# Fitting a minibinder to the helical face of a HEPN domain

A binder for this site has to cover greasy side chains while accommodating the polar groups scattered among them. The target is a Cthe-2314-like HEPN domain-containing protein from Gammaproteobacteria, possibly a single domain of it. Its helices present aromatic and aliphatic surfaces beside hydroxyls, amides and charges. Burying the former is generally favorable, but the latter need new partners when they lose their water.

Target sequence: MLANRQELNANYEQSLFSAFTNYQFVESLLRDYIVTAYAIIKIKVSFSNVMAFEYSKKDIETFGLDRLNSTFKKLCHNKALSAAIKEVSQIRNELAHEAFFQKFKDQLSEVSDEQLFEKTCKFLDCRSKLEPIITKLLRELSLIQAELKSLSG

Starting 92-residue minibinder: MDEEDEDAISVLLRFALRFLQESLEIYKKAGDPDTAKPYLVFFIQFFAYWIKALGGDDSSEEIVKRLLDFIENIKNAEEWEEFIEYFEEIIS

All structures and binding effects described here are computed, and none has been measured.

At the start, the binder's first helix places Ala8 and Val11 against target Leu138, and Leu12 and Phe15 against target Phe25. Its second helix lays a row of aromatic side chains along target Phe17, Thr21, Phe25 and Glu131. Each design mutates the running best and is compared with it. Mutations always refer to the binder.

## Design 1: V11I

V11I is predicted to be neutral. Val11, on the binder's first helix, rests against target Leu138 and Leu141, and isoleucine touches the same residues. The extra carbon appears to fit without finding anything new to cover. The starting design remains the running best.

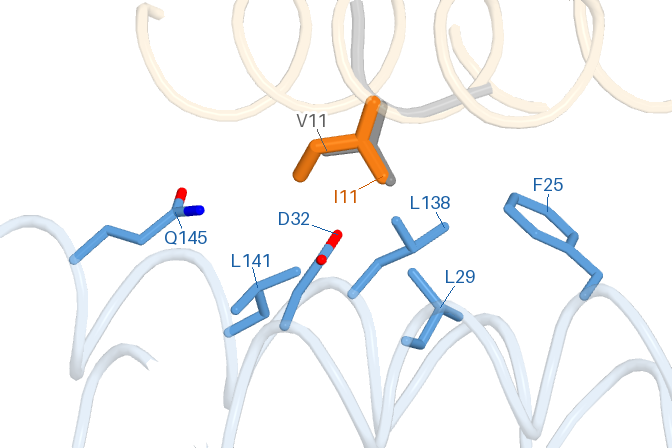
V11I near target Leu138 and Leu141, with the old side chain in gray, the new one in orange and target residues in blue. These views use one predicted model apiece and draw its polar contacts as dashes; the text counts only contacts that most of the models share.

## Design 2: R18I

With R18I, the design ranks far worse. Arg18, also on the first helix, has no stable target contact at this stage, yet the isoleucine variant cannot be placed on the target reliably. The contacts do not explain this result, and the arginine stays.

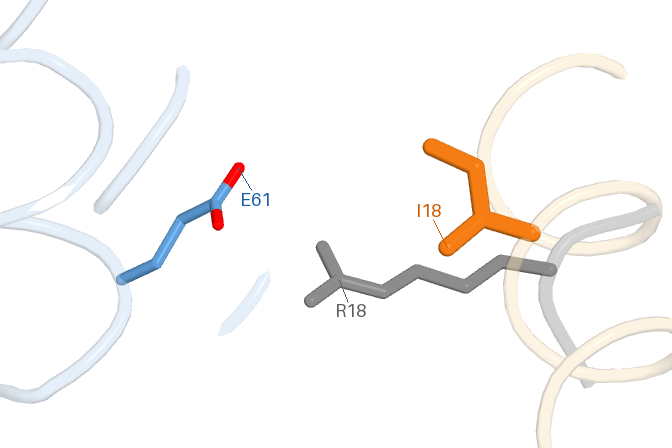
R18I and target Glu61, with the variant superimposed on the earlier pose.

## Design 3: D34K and W50Q

Together, D34K and W50Q rank better. Position 34, on the second helix, makes no lasting target contact with either charge. Further along, binder Trp50 hydrogen-bonds to target Asn22 and lies against Phe25, Glu131 and Ile134. Its replacement, Gln50, hydrogen-bonds to the target backbone at Glu131 and Thr135 and to the Thr135 side chain, while fitting against Ile134 and Leu138. A slim amide that both donates and accepts hydrogen bonds plausibly suits this mixed surface.

The whole binder also shifts. Its Asp5 forms a salt bridge with target Arg139, its Ala8 meets the same arginine, and its Glu4 reaches target Leu143. Meanwhile, binder Leu12 leaves target Phe25, and binder Phe15 leaves target Thr21 and Gln24. Neither mutation is tested alone, so the credit is shared, and both enter the running best.

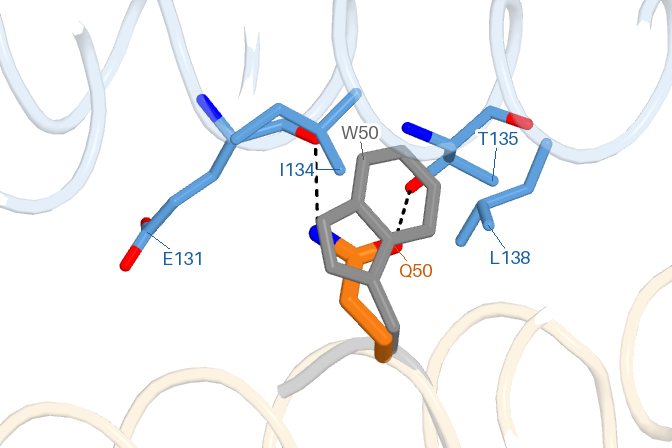
W50Q among target Glu131, Ile134, Thr135 and Leu138, with the old binder superimposed on the new pose.

## Design 4: Y49N

Computed binding goes down sharply with Y49N. Tyr49, on the binder's second helix, lies against target Glu131, and with asparagine no dependable pose emerges. Although glutamate is charged, its methylene groups offer a surface to a broad ring, which a short amide probably cannot cover. Tyr49 is retained.

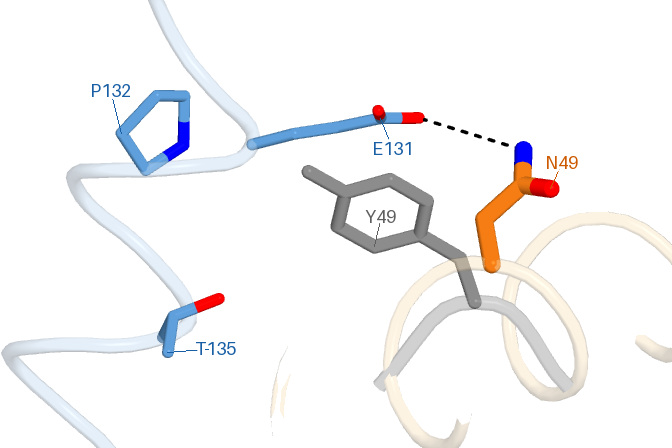
Y49N beside target Glu131, Pro132 and Thr135.

## Design 5: L54M

L54M is predicted to be strongly deleterious. In the shifted pose, binder Leu54 sits against target Thr135 and Arg139, whereas the methionine variant has no reliable placement. Both side chains are hydrophobic, so shape may be the issue: compact, branched leucine could fit where a longer, more flexible chain does not. The mutation is dropped.

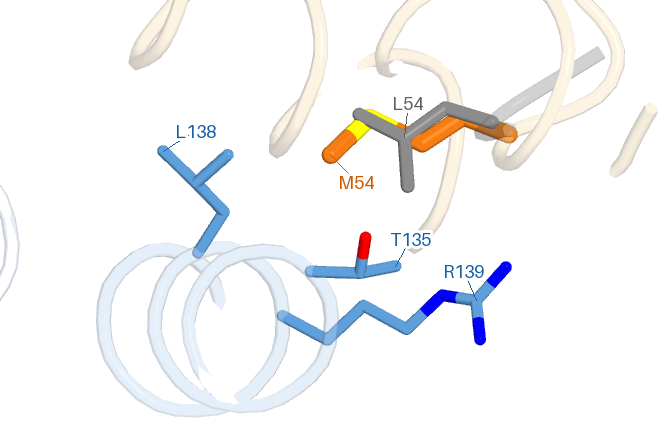
L54M near target Thr135, Leu138 and Arg139.

## Design 6: A8E and L12W

The design carrying A8E and L12W ranks much worse. Binder Ala8 nestles against target Leu138 and Arg139, and binder Leu12, a helical turn away, also touches Leu138. The variant's pose is uncertain. Glutamate might look like a partner for the arginine, but it also brings charge to a hydrophobic patch, while tryptophan adds considerable bulk. Either could be responsible, and neither is kept.

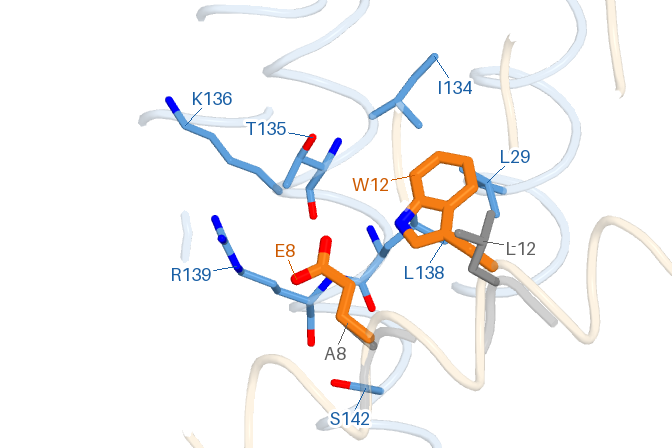
A8E and L12W near target Leu138 and Arg139, with the variant overlaid on the earlier pose.

## Design 7: E4P and R18L

Combining E4P with R18L gives a design predicted to bind far more weakly. Binder Glu4 touches target Leu143, and in the current pose binder Arg18 hydrogen-bonds to target Ser28 and forms a salt bridge with Asp32. Neither replacement holds a target contact, although the backbone of binder Ala53 gains a hydrogen bond to target Arg139. Leucine cannot supply arginine's polar interactions, and proline may disturb the first helix. Their effects cannot be separated, and both are discarded.

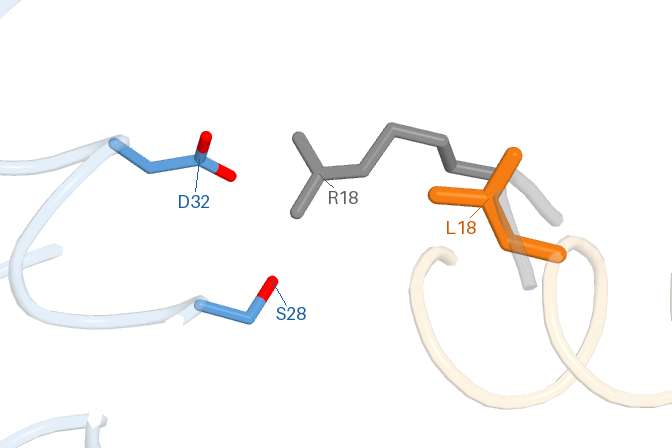
R18L opposite target Ser28 and Asp32.

## Design 8: Y49V

Y49V ranks worse. Valine still touches target Glu131, as binder Tyr49 does, but offers less surface and is less suited to a helix. Considered alongside the larger loss with asparagine, this suggests that a small nonpolar group only partly replaces the ring. The running best is unchanged.

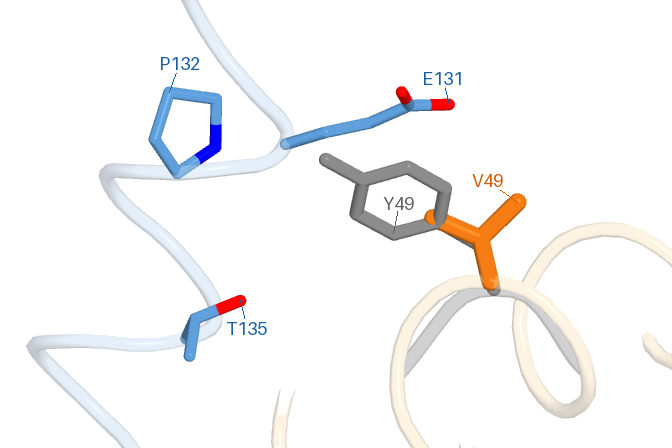
Y49V next to target Glu131, Pro132 and Thr135.

## Design 9: Y39D

Y39D brings a large fall in computed binding. Tyr39, on the binder's second helix, rests on target Thr21 and hydrogen-bonds to Gln24, while aspartate keeps no steady contact. Binder Phe19 also loses target Phe25, and binder Phe42 loses target Gln14. The short, charged side chain seems unable to span the gap, loosening the neighboring packing too. Tyr39 stays.

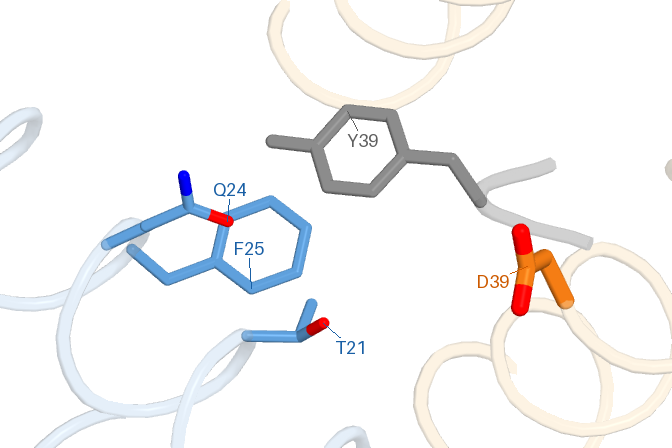
Y39D near target Thr21, Gln24 and Phe25.

## Design 10: F42A

F42A is predicted to bind more tightly. Phe42, on the binder's second helix, contacts target Gln14, Phe17, Ser18 and Thr21. Alanine keeps only Ser18 and Thr21, but binder Pro38 now settles against target Phe17. One reading is that the ring props the helices apart, and a methyl group lets them nest. A side chain that touches many residues can still be too large for its place. F42A joins D34K and W50Q in the running best.

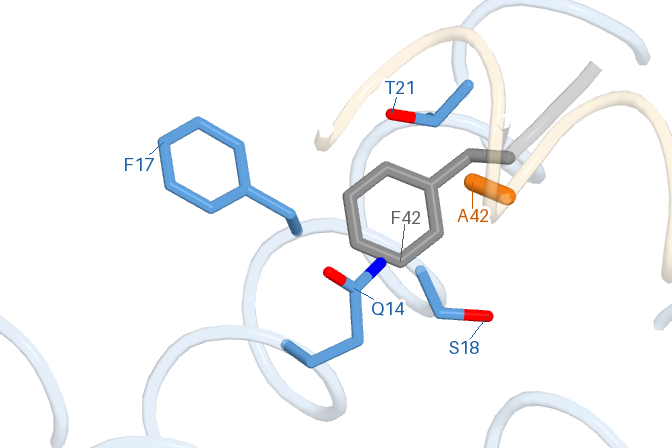
F42A facing target Gln14, Phe17, Ser18 and Thr21.

## Design 11: A8M and A53R

Paired, A8M and A53R rank far worse. Binder Met8 keeps alanine's contact with target Leu138 but trades Arg139 for Leu141 and Ser142. On the second helix, Ala53 only grazes target Thr135 and Arg139, whereas Arg53 hydrogen-bonds to Thr135.

The binder moves, with its Leu12 switching from target Leu138 to Phe25, its Phe15 reaching Gln24 and its Tyr39 reaching Phe20. The salt bridge from binder Asp5 to target Arg139 breaks, and binder Val11 leaves target Ser142. The added bulk may force a poorer overall fit despite the new contacts. Neither mutation is carried forward.

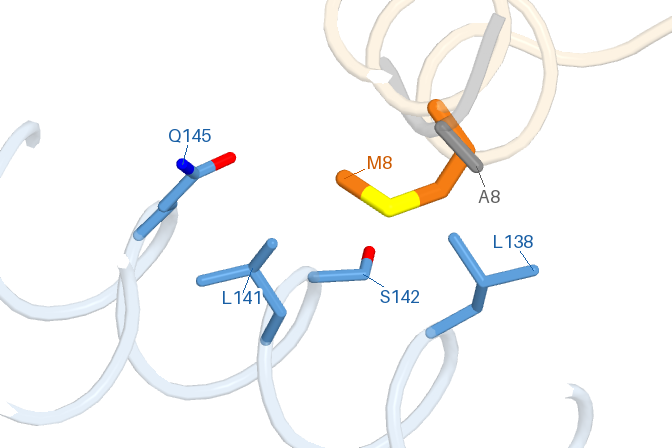
A8M near target Leu138, Leu141 and Ser142, with the old binder overlaid on the new pose.

## Design 12: V11I

On the current running best, V11I is predicted to be strongly deleterious. Binder Val11 now touches target Leu141 and Ser142, and isoleucine adds Leu138 and Gln145. The backbones of binder Glu4 and Ala53 gain hydrogen bonds to target Ser142 and Arg139, respectively. However, the salt bridge from binder Arg18 to target Asp32 disappears, binder Phe19 leaves target Phe25, and binder Ala42 leaves target Thr21.

The same mutation is neutral in the starting design, which suggests that the rearranged interface has less room for an extra carbon. Val11 remains.

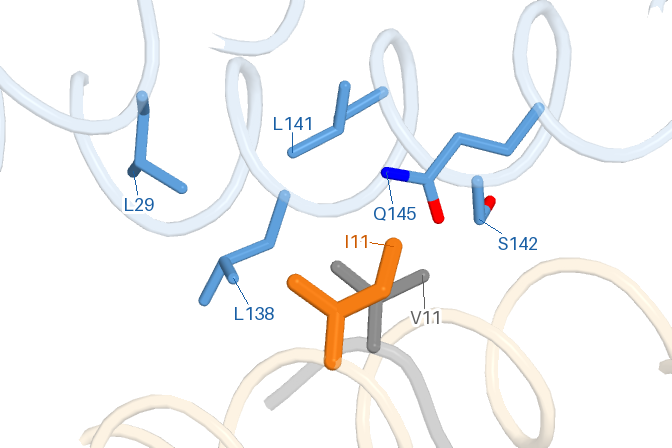
V11I among target Leu138, Leu141, Ser142 and Gln145.

## Design 13: A8Y and Y39F

Computed binding drops steeply with A8Y and Y39F. Binder Ala8 lies against target Leu138 and Arg139, and binder Tyr39 now rests on target Phe17. The variant yields no trustworthy pose. Replacing a methyl group with a ring is the more drastic change and may cause crowding, but the lost hydroxyl at position 39 could also matter. The pair is set aside.

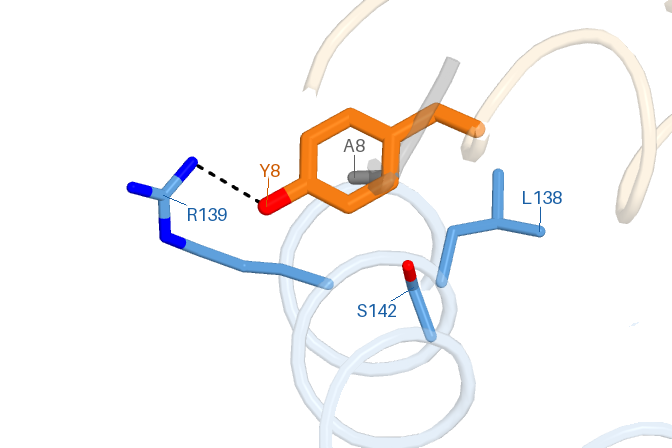
A8Y beside target Leu138, Arg139 and Ser142.

## Design 14: A8M and Y39S

A8M with Y39S also ranks far worse, and the binder's placement is again uncertain. Methionine lengthens the binder side chain facing target Leu138 and Arg139, while serine removes the ring that covers target Phe17. Crowding at one end and lost packing at the other are both plausible. The running best keeps Ala8 and Tyr39.

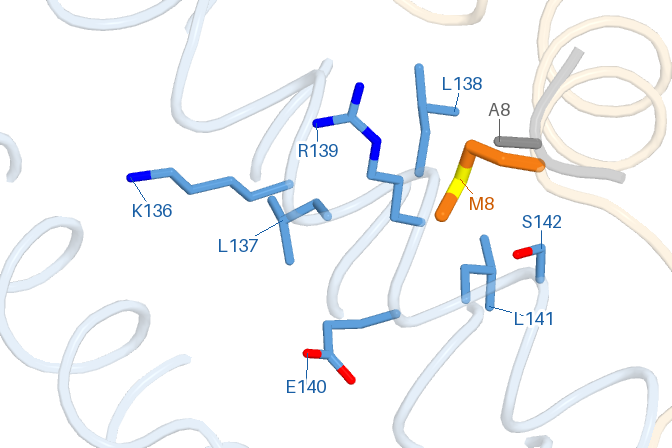
A8M near target Leu138, Arg139 and Ser142, with the variant superimposed on the earlier pose.

## Design 15: F15V and A53R

F15V and A53R together are predicted to weaken binding greatly. Phe15, on the binder's first helix, spreads across target Phe25, Ser28 and Leu29, a patch that valine is probably too small to cover. Arginine at binder position 53 would also bring a positive charge close to target Arg139. With no reliable pose and no test of either mutation alone, the cause stays open. Both are dropped.

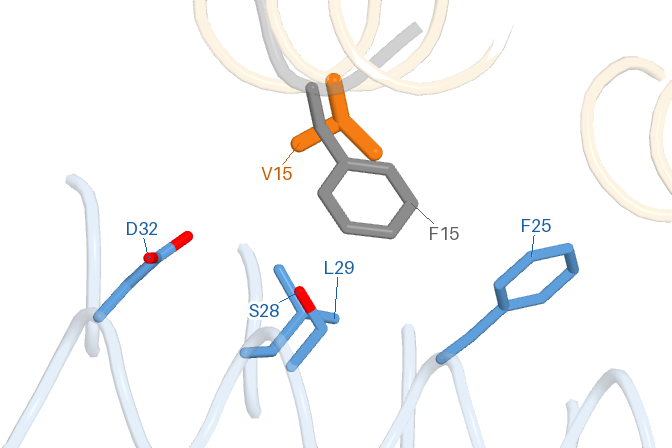
F15V near target Phe25, Ser28 and Leu29, with the variant overlaid on the earlier pose.

## Design 16: V11I and A16T

This design, with V11I and A16T, ranks much worse. Binder Ile11 adds target Leu138 to valine's contacts with Leu141 and Ser142, while position 16 has no steady target contact before or after. The backbone hydrogen bonds from Design 12 reappear, but binder Arg14 loses its hydrogen bond to target Gln145, and binder Pro38 and Ala42 leave target Phe17 and Thr21. V11I alone causes a large predicted loss on this background, so the role of A16T is unclear. Neither is adopted.

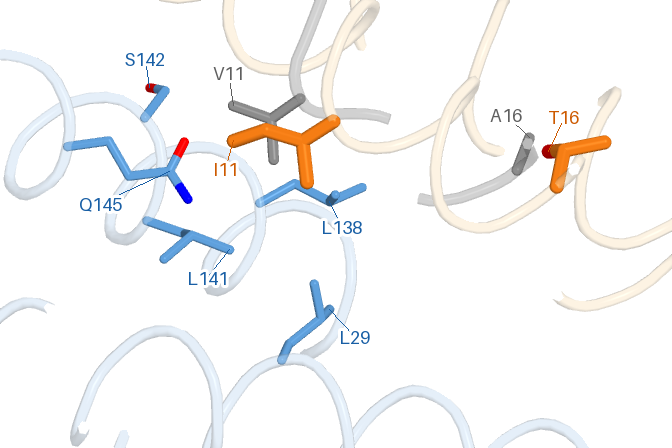
V11I and A16T, with target Leu138, Leu141 and Ser142 drawn.

## Design 17: D5N

D5N leaves computed binding about the same. Asp5, near the beginning of the binder's first helix, forms a salt bridge with target Arg139, and asparagine hydrogen-bonds to it instead. A neutral polar partner apparently serves about as well as a charged one here. The running best keeps Asp5.

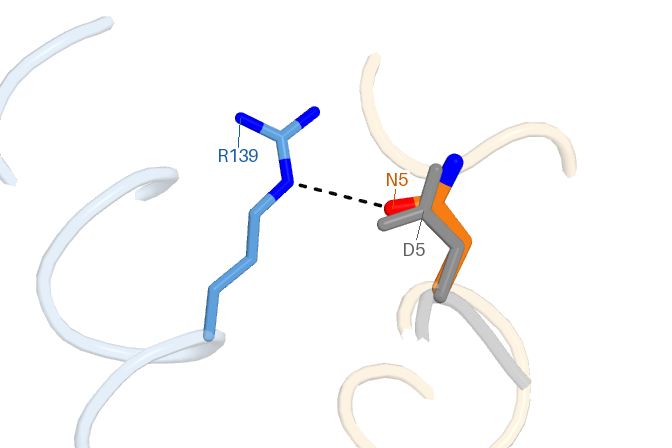
D5N opposite target Arg139.

## The final design: D34K, F42A and W50Q

The best design overall is Design 10, which carries D34K, F42A and W50Q. It ranks far better than the starting binder, and its interface is predicted with confidence.

Final sequence: MDEEDEDAISVLLRFALRFLQESLEIYKKAGDPKTAKPYLVAFIQFFAYQIKALGGDDSSEEIVKRLLDFIENIKNAEEWEEFIEYFEEIIS

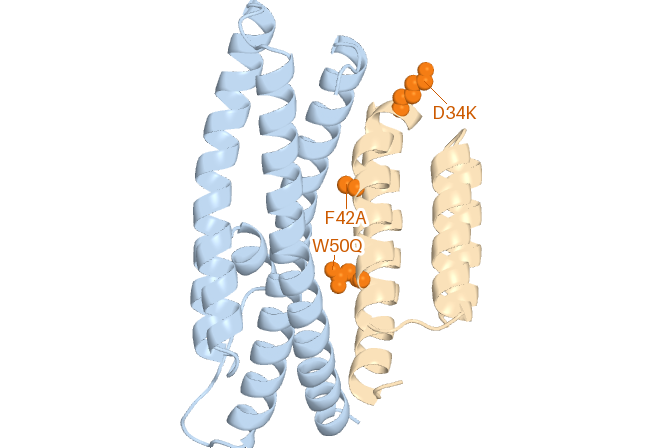
The final complex, with the target in pale blue, the binder in pale orange and the side chains that differ from the start as orange spheres.

## What this target wants from a binder

The predictions favor a hydrophobic center with carefully sized side chains. Binder Phe15, Phe19, Phe43 and Phe46 gather around target Phe25, although none is tested alone. Single mutations support keeping Tyr39 by target Phe17, Tyr49 against target Glu131, and Leu54 against target Thr135 and Arg139.

Where the helices approach closely, small residues are favored: alanine at binder position 42, facing target Ser18 and Thr21, and valine at 11 in the final pose. Alanine also looks preferable at binder positions 8 and 53, but larger residues there are only tried alongside other mutations.

The polar target groups call for matching partners. The favored binder offers Gln50 to Thr135 and the nearby backbone, a residue introduced together with Lys34. It also offers Arg18 to Ser28 and Asp32, and aspartate at position 5 to Arg139, where asparagine does about as well.

The predictions argue against shrinking the binder's interface tyrosines, making position 18 hydrophobic, or adding bulk near target Leu138 and Leu141. An added local contact is worth little if it unseats the rest of the interface.